Nanobody mutations against a bacterial acyl carrier protein

The target is a bacterial acyl carrier protein: MDRNEIFEKVKKVFVEEFELDGNQIKKESHIFEELGLDSLDSVDLIVALEKEFNFKIDRAKDGPVITQIRTIEDILNYIESKKQSL

The starting nanobody, numbered sequentially along its chain, is: QVQLQESGGGLVQAGGSLRLSCAASGRLGDRPNMGWFRQAPGKEREFVAAININRGITYDADSVKGRFAISRDNAKNTVYLQMNSLKPEDTAVYYCAATDRSALQTTDGSYDYWGQGTQVTVSS

Modelled complex:
């Protein structure tokens, strides 16, 4: 799965889970400061990403990386790292 | 129960300005968004702008970006739409909308509360 395919799936999650316009969503988009998600939305986002990509996030192992995610690009980087380690 | 009341519509010449207001009565919730939509005759209702009330984060439709600005006054429970450089194609009924969700929704189905609308007419 290449990076563009990952991006389209991530965009789908944001559009479907949070009812955003796909045109709002760019790789550089800031999840909290531009798209307006908050900490409650982060819980739903994690669950939706796990479902879309069929993996489980290990909070003990990945917690520090997850807390630093700010942009769509950061999500793409994280998913790529998980797919390579699986 | 939330009620939304728009005001400030009217007739204006192309190139002119108007400011719309939307006063909310009642509590919108813990994480509200408010937005503006418009509907021209014979067209679908379209998104104009939205604001996250708690943080003041805004998003504008491409068709109005740089010309319109959404803002808020939380002390008055009011949201504004400043419309500058108006064009005849901006002629529409403008609706205020609100919902209790943090993410900036741009589809009309995402909003729970709606005002009755205010007419804006831009003459050439």
């Amino acid at each position: 799965m290449d990076r563009n395919e990952i991006f389209e799936k991530v965009k789908k999650v944001f559009v479907e889970e949070f009812e955003l316009d796909g045109n709002q969503i760019k790789k550089e988009s800031h999840i909290f400061e531009e798209l307006g998600l908050d900490s409650l939305d982060s819980v739903d986002l994690i669950v939706a990403l796990e479902k879309e990509f069929n993996f489980k996030i290990d909070r003990a192992k990945d917690g520090p990386v997850i807390t630093q995610i700010r942009t769509i690009e950061d999500i793409l980087n994280y998913i790529e790292s998980k797919k390579q380690s699986l | 129960q939330v009620q939304l009341q728009e005001s400030g519509g009217g007739l204006v010449q192309a190139g002119g300005s108007l400011r719309l207001s939307c006063a909310a009565s009642g509590r919108l919730g813990d994480r509200p968004n408010m937005g503006w939509f418009r509907q021209a005759p014979g067209k679908e209702r379209e998104f104009v702008a939205a604001i996250n009330i708690n943080r003041g984060i805004t998003y504008d439709a491409d068709s109005v970006k740089g010309r319109f600005a959404i803002s808020r006054d939380n002390a008055k429970n009011t949201v504004y739409l400043q419309m500058n450089s108006l064009k005849p194609e901006d002629t529409a009924v403008y609706y205020c909308a609100a919902t209790d969700r943090s993410a900036l929704q741009t589809t009309d189905g995402s909003y729970d509360y709606w005002g009755q609308g205010t007419q804006v007419t831009v003459s050439s």

All structures and binding effects here are computed predictions, and none has been measured.

Does predicted binding go down after p.Arg31Asn + p.Ser110Val? Yes, sharply, and no reliable pose emerges. In the parent, the starting nanobody, Arg31 in CDR1 forms salt bridges with target Asp38 and Asp41 and touches Leu40, while Ser110 in CDR3 hydrogen-bonds to target Glu19. Asparagine lacks the charge and valine the hydroxyl, so either could be responsible.

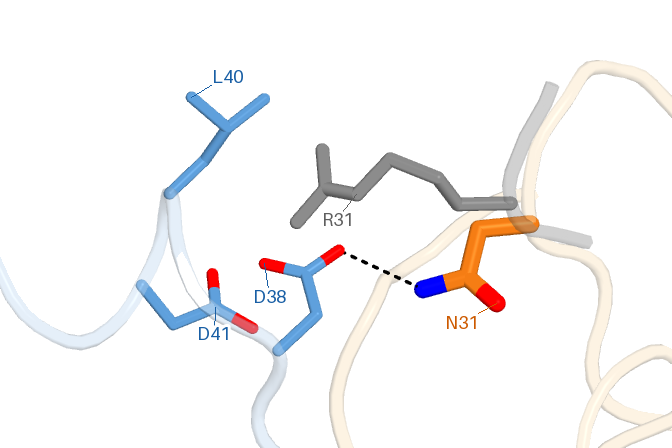
Position 31 in p.Arg31Asn with target Asp38, Leu40 and Asp41; close-ups show old side chains gray, new ones orange and target residues blue. Each close-up shows one of several predicted models, with close polar atoms joined by dashes; the description keeps to bonds found in a majority of the models.

Would p.Arg31Gln + p.Leu104Thr be preferred over the parent? No, the parent is predicted to bind far better, and the mutant's placement is uncertain. Glutamine cannot match arginine's charge beside the target's aspartates. In CDR3, Leu104 hydrogen-bonds backbone to backbone with target Leu35, an arrangement that threonine's branching might disturb.

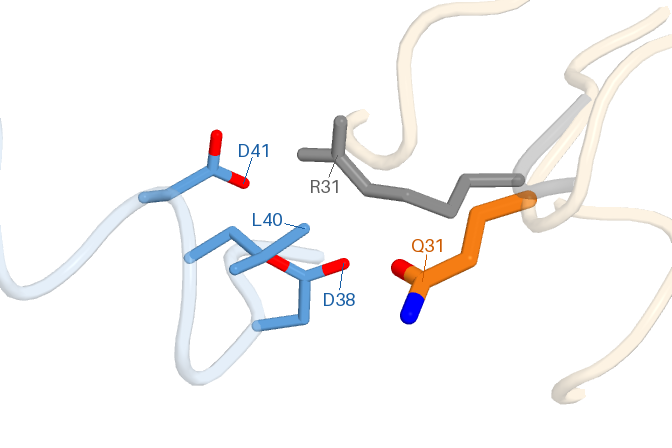
The p.Arg31Gln mutation, overlaid on the parent's pose, with target Asp38, Leu40 and Asp41.

Which way does predicted binding move with p.Arg55Ala + p.Tyr59Gly? Steeply downward, leaving no dependable pose. Both positions lie in CDR2, where Arg55 hydrogen-bonds to the backbone of target Phe32, Gly36 and Leu37, and Tyr59 rests against target Gln24. Such small replacements probably cannot reach either site.

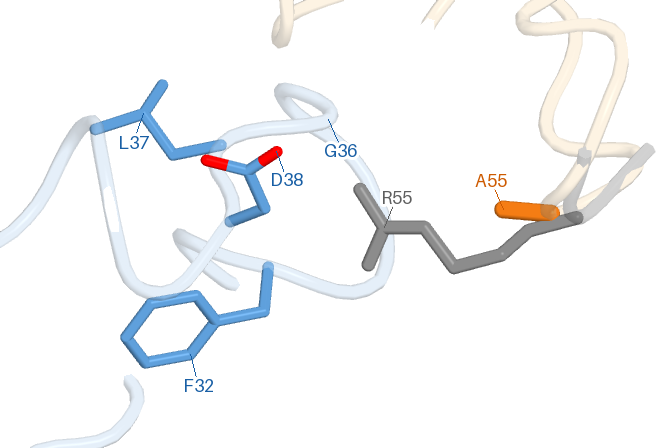
The p.Arg55Ala mutation, overlaid on the parent's pose, with target Phe32, Gly36, Leu37 and Asp38.

True or false: with p.Ser102Asn + p.Ser110His, the nanobody is expected to bind less well than the parent? True, far less well, and its pose is unresolved. Ser102 in CDR3 hydrogen-bonds to the backbone of target Gly36 and sits against Asp38, while Ser110 bonds to target Glu19. The replacements remain polar but may be too bulky.

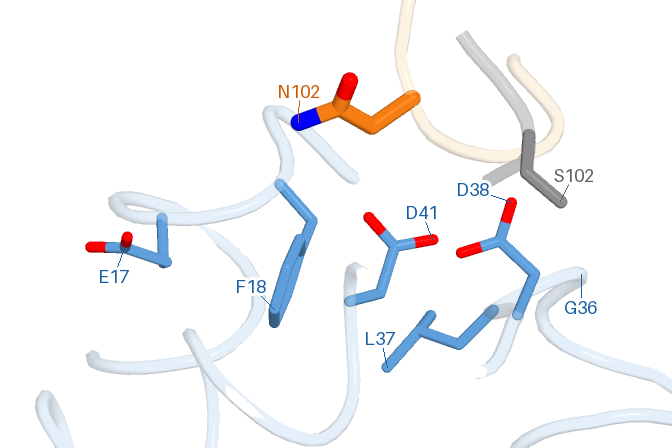
The p.Ser102Asn mutation with target Gly36, Leu37, Asp38 and Asp41.

After p.Arg55Asn + p.Ser102Gln, does modelled binding fall? Yes, a long way, with no trustworthy pose. The parent's Arg55 and Ser102 both grip the backbone of the target's Gly36 loop. Shortening one and lengthening the other plausibly misplaces their hydrogen-bonding groups.

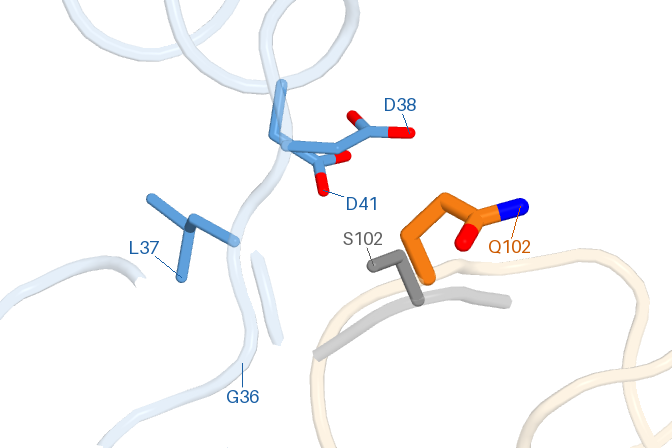
The p.Ser102Gln mutation with target Gly36, Leu37, Asp38 and Asp41.

Is p.Leu104Phe + p.Ser110Ala favored over the parent? Yes, it is predicted to bind better and becomes the new parent. Phe104 keeps the backbone bond to target Leu35, adds one to Gln24, and lies against Glu34, Leu35 and Gly36, where its broad ring may fit better. Ala110 gives up the hydrogen bond to target Glu19, so that bond appears dispensable here. The nanobody's Gln105 gains a bond to the backbone of target Phe18, while its Thr106 releases target Asp21 and its Ile57 leaves target Glu34. Neither mutation can be credited alone.

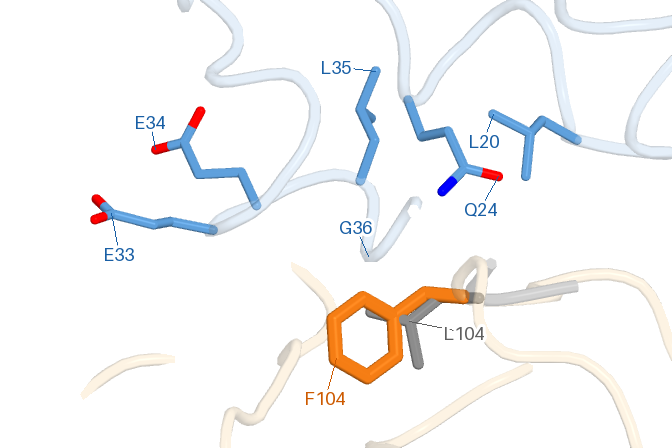
The p.Leu104Phe mutation with target Gln24, Glu34, Leu35 and Gly36.

In which direction does p.Asn52Ser + p.Gln105Leu shift computed binding? Far downward, and the complex has no credible pose. Asn52 in CDR2 only grazes target Gly36. Gln105 in CDR3 bonds to the backbone of target Phe18 and touches Glu19, a polar setting that may suit leucine poorly.

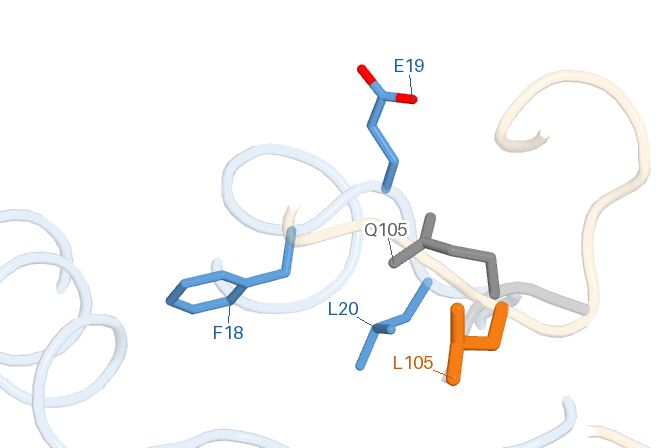
The p.Gln105Leu mutation, overlaid on the parent's pose, with target Phe18, Glu19 and Leu20.

Is it true that p.Arg55Asn + p.Ala103Thr weakens predicted binding? It is, greatly, and the pose becomes uncertain. The nanobody again loses Arg55's long reach. Its Ala103 in CDR3 pairs backbones with target Gly36 and nestles against Leu37, where threonine might be crowded.

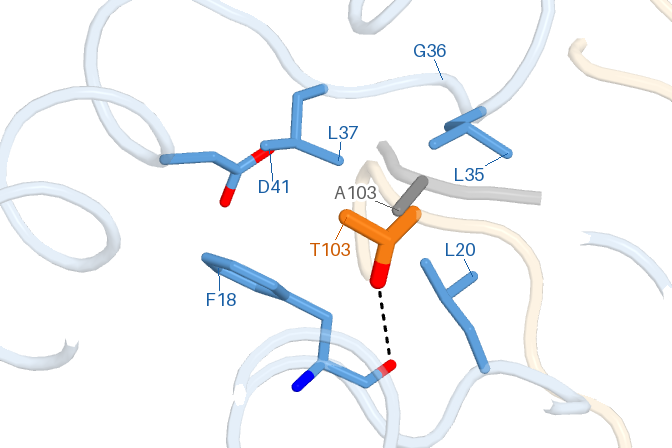
The p.Ala103Thr mutation with target Leu35, Gly36 and Leu37.

Does expected binding drop after p.Gln105Gly + p.Gly109Lys? No, it rises, and this CDR3 mutant becomes the parent. Gly105 surrenders the bond to target Phe18 and only brushes Glu19, Leu20 and Gln24. Lys109 reaches target Glu19, where glycine made no lasting contact. Meanwhile the nanobody's Arg101 loses its salt bridge to that glutamate, and its Phe104 leaves target Glu34. Added positive charge near an acid, greater loop freedom, or both could explain the gain.

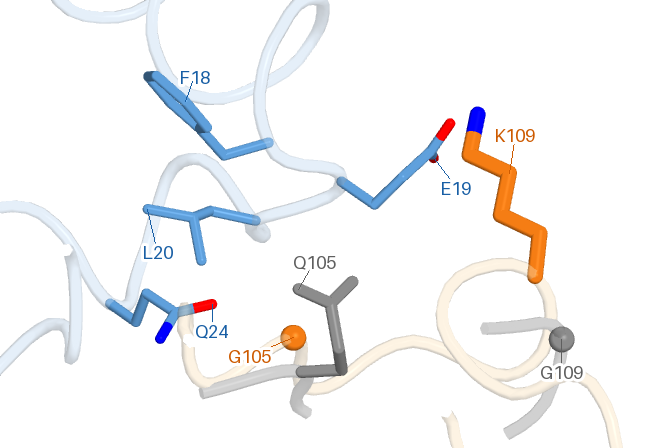
The p.Gln105Gly + p.Gly109Lys mutations with target Phe18, Glu19, Leu20 and Gln24.

Would p.Thr107Lys + p.Lys109Asn engage the target better than the parent? No, their predicted binding is about the same, so the parent stays. In CDR3, Lys107 touches target Asp21 as threonine did, and Asn109 hydrogen-bonds to target Glu19 where lysine leaned on it. The nanobody's Tyr59 also picks up contact with target Gln24. These positions seem tolerant, though opposing effects could cancel.

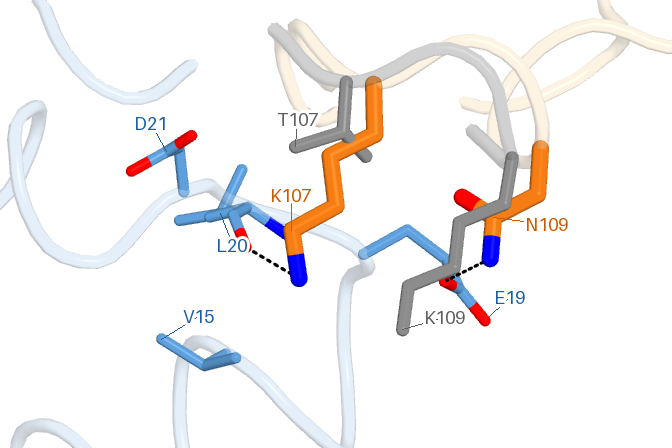
The p.Thr107Lys + p.Lys109Asn mutations with target Glu19, Leu20 and Asp21.

Where does modelled binding go with p.Asp30Glu + p.Asn33Thr? Upward, and the mutant takes over as parent. Neither CDR1 position touches the target consistently, before or after. The nanobody's Arg55 newly rests against target Asp38, but the contacts do not explain how these mutations help.

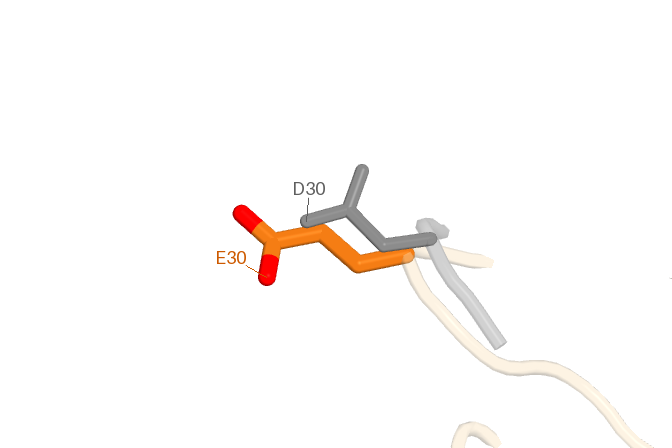
The p.Asp30Glu mutation, with no target residue near enough to draw.

True or false: p.Tyr59Asn + p.Gly105Arg lowers predicted binding? True, by a wide margin. The nanobody's Tyr59, by now lying against target Glu34, gives way to an asparagine that scarcely reaches Gln24. Arg105 gains a salt bridge to target Glu19 and a bond to the Phe18 backbone, and Ala103 regains target Gly36 and Leu37. However, the nanobody's Arg31, Arg101 and Phe104 all lose contacts, including Phe104's bond to target Gln24. Attractive new contacts may come at the expense of the surrounding fit.

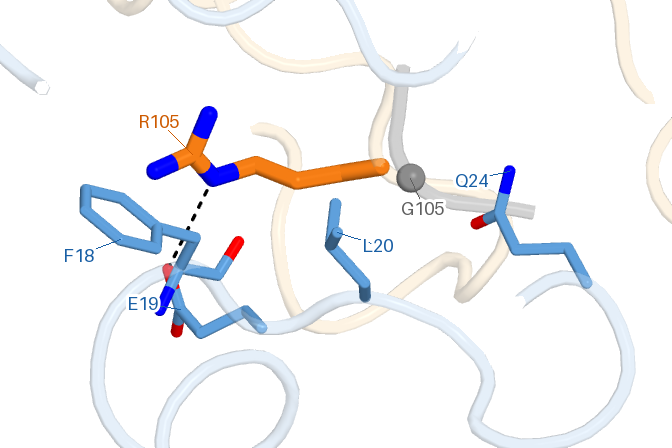
The p.Gly105Arg mutation with target Phe18, Glu19, Leu20 and Gln24.

Does computed binding decline after p.Arg31Tyr + p.Tyr59Arg? Yes, severely. The nanobody's Tyr31 holds no stable contact, so the salt bridges to target Asp38 and Asp41 vanish. Its Arg59 trades contact with target Glu34 for a bond to the Gln24 backbone. Ala103 gains contacts, but Arg55, Arg101 and Phe104 lose some. The missing charge at 31 is a likely contributor, consistent with the asparagine and glutamine mutants.

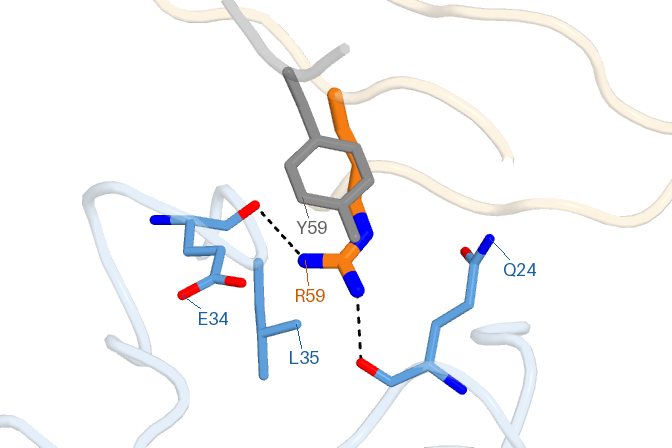
The p.Tyr59Arg mutation with target Gln24, Glu34 and Leu35.

Should p.Tyr59Trp + p.Thr106Val be preferred to the parent? No, its predicted binding is much poorer and its pose unreliable. Thr106 in CDR3 now hydrogen-bonds to target Gln24, and valine has a similar shape without the hydroxyl. Tryptophan may also fit awkwardly where the nanobody's Tyr59 meets target Glu34.

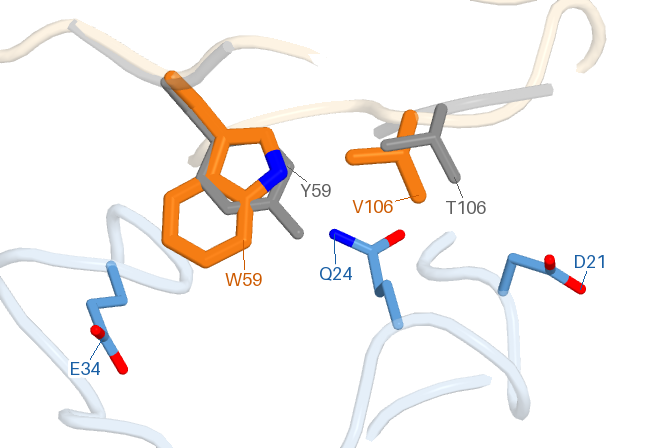
The p.Tyr59Trp + p.Thr106Val mutations, overlaid on the parent's pose, with target Asp21, Gln24 and Glu34.

What direction does expected binding take with p.Phe104Gln + p.Gly105Leu? Sharply downward, with no convincing pose. Glutamine removes the nanobody's ring from target Glu34, Leu35 and Gly36. Leucine puts a greasy side chain where glycine only skims target Glu19, Leu20 and Gln24. Either could unsettle CDR3.

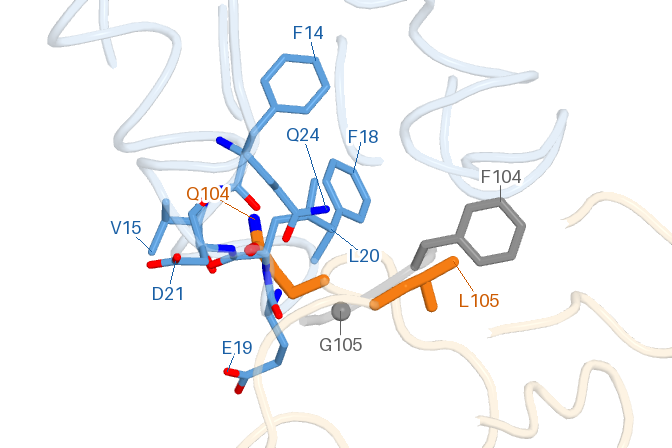
The p.Phe104Gln + p.Gly105Leu mutations, overlaid on the parent's pose, with target Phe18, Glu19, Leu20 and Gln24.

Is it true that p.Arg55Pro + p.Thr106Leu is predicted to bind worse than the parent? Yes, far worse, and its placement is doubtful. Proline cannot supply the nanobody's Arg55 bonds to the backbone of target Gly36 and Leu37, and it constrains CDR2. Leucine, like valine, cannot replace Thr106's side-chain bonding to target Gln24.

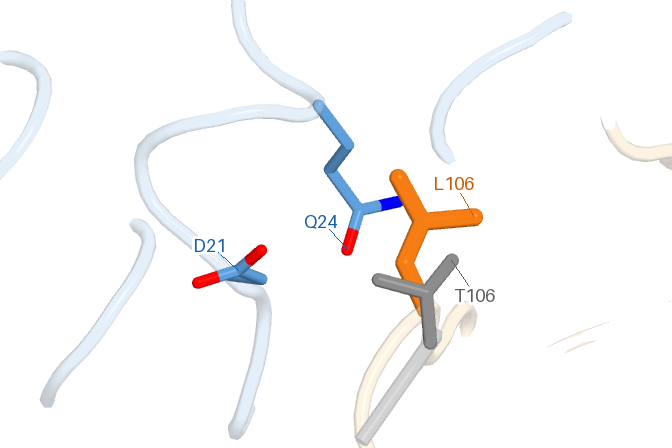
The p.Thr106Leu mutation, overlaid on the parent's pose, with target Asp21 and Gln24.

Does predicted binding go down with p.Ala103Gly + p.Gly105Glu? Yes, heavily, and no firm pose is found. Glycine removes the methyl group of the nanobody's Ala103, which now contacts target Leu20. Glutamate at 105 would bring negative charge near target Glu19, so lost packing and repulsion are both plausible causes.

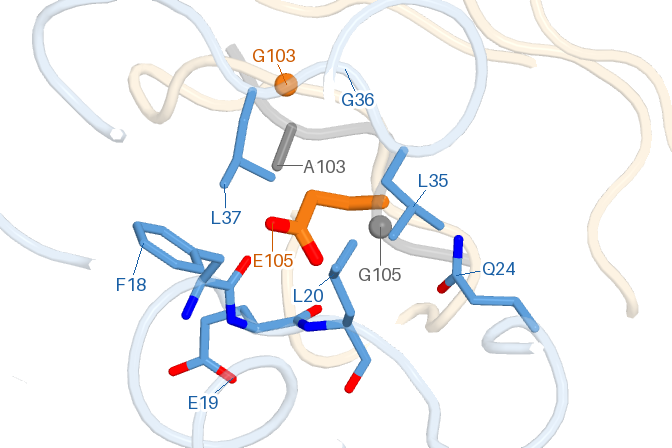
The p.Ala103Gly + p.Gly105Glu mutations, overlaid on the parent's pose, with target Glu19, Leu20, Gly36 and Leu37.

The best design carries p.Asp30Glu + p.Asn33Thr + p.Leu104Phe + p.Gln105Gly + p.Gly109Lys + p.Ser110Ala. It has a confidently modelled interface and is predicted to bind far better than the start: QVQLQESGGGLVQAGGSLRLSCAASGRLGERPTMGWFRQAPGKEREFVAAININRGITYDADSVKGRFAISRDNAKNTVYLQMNSLKPEDTAVYYCAATDRSAFGTTDKAYDYWGQGTQVTVSS

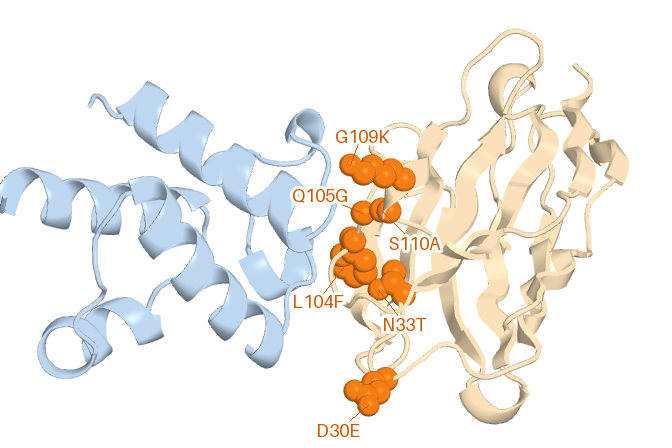
The final complex, with the target pale blue, the nanobody pale orange and the mutated side chains as orange spheres.

What does this target want from a binder? The predictions favor positive charge facing its acids, with the nanobody's Arg31 on target Asp38 and Asp41, and Lys109 forming a salt bridge with target Glu19 beside Arg101, although position 109 seems more forgiving. They favor hydrogen bonds to the backbone of the target's Gly36 loop from a long Arg55 and a short Ser102. Packing comes from the nanobody's small Ala103 on target Leu20, aromatic Phe104 across target Glu34 to Gly36, and Tyr59 on target Glu34. Thr106 supplies a hydroxyl for target Gln24, and glycine at 105 and alanine at 110 keep those positions small.

The predictions argue against replacing Arg31, Arg55 or Tyr59, enlarging Ser102, putting leucine, arginine or glutamate at 105, or making 106 purely hydrophobic. Because every mutant changes two positions, these preferences remain inferences from pairs.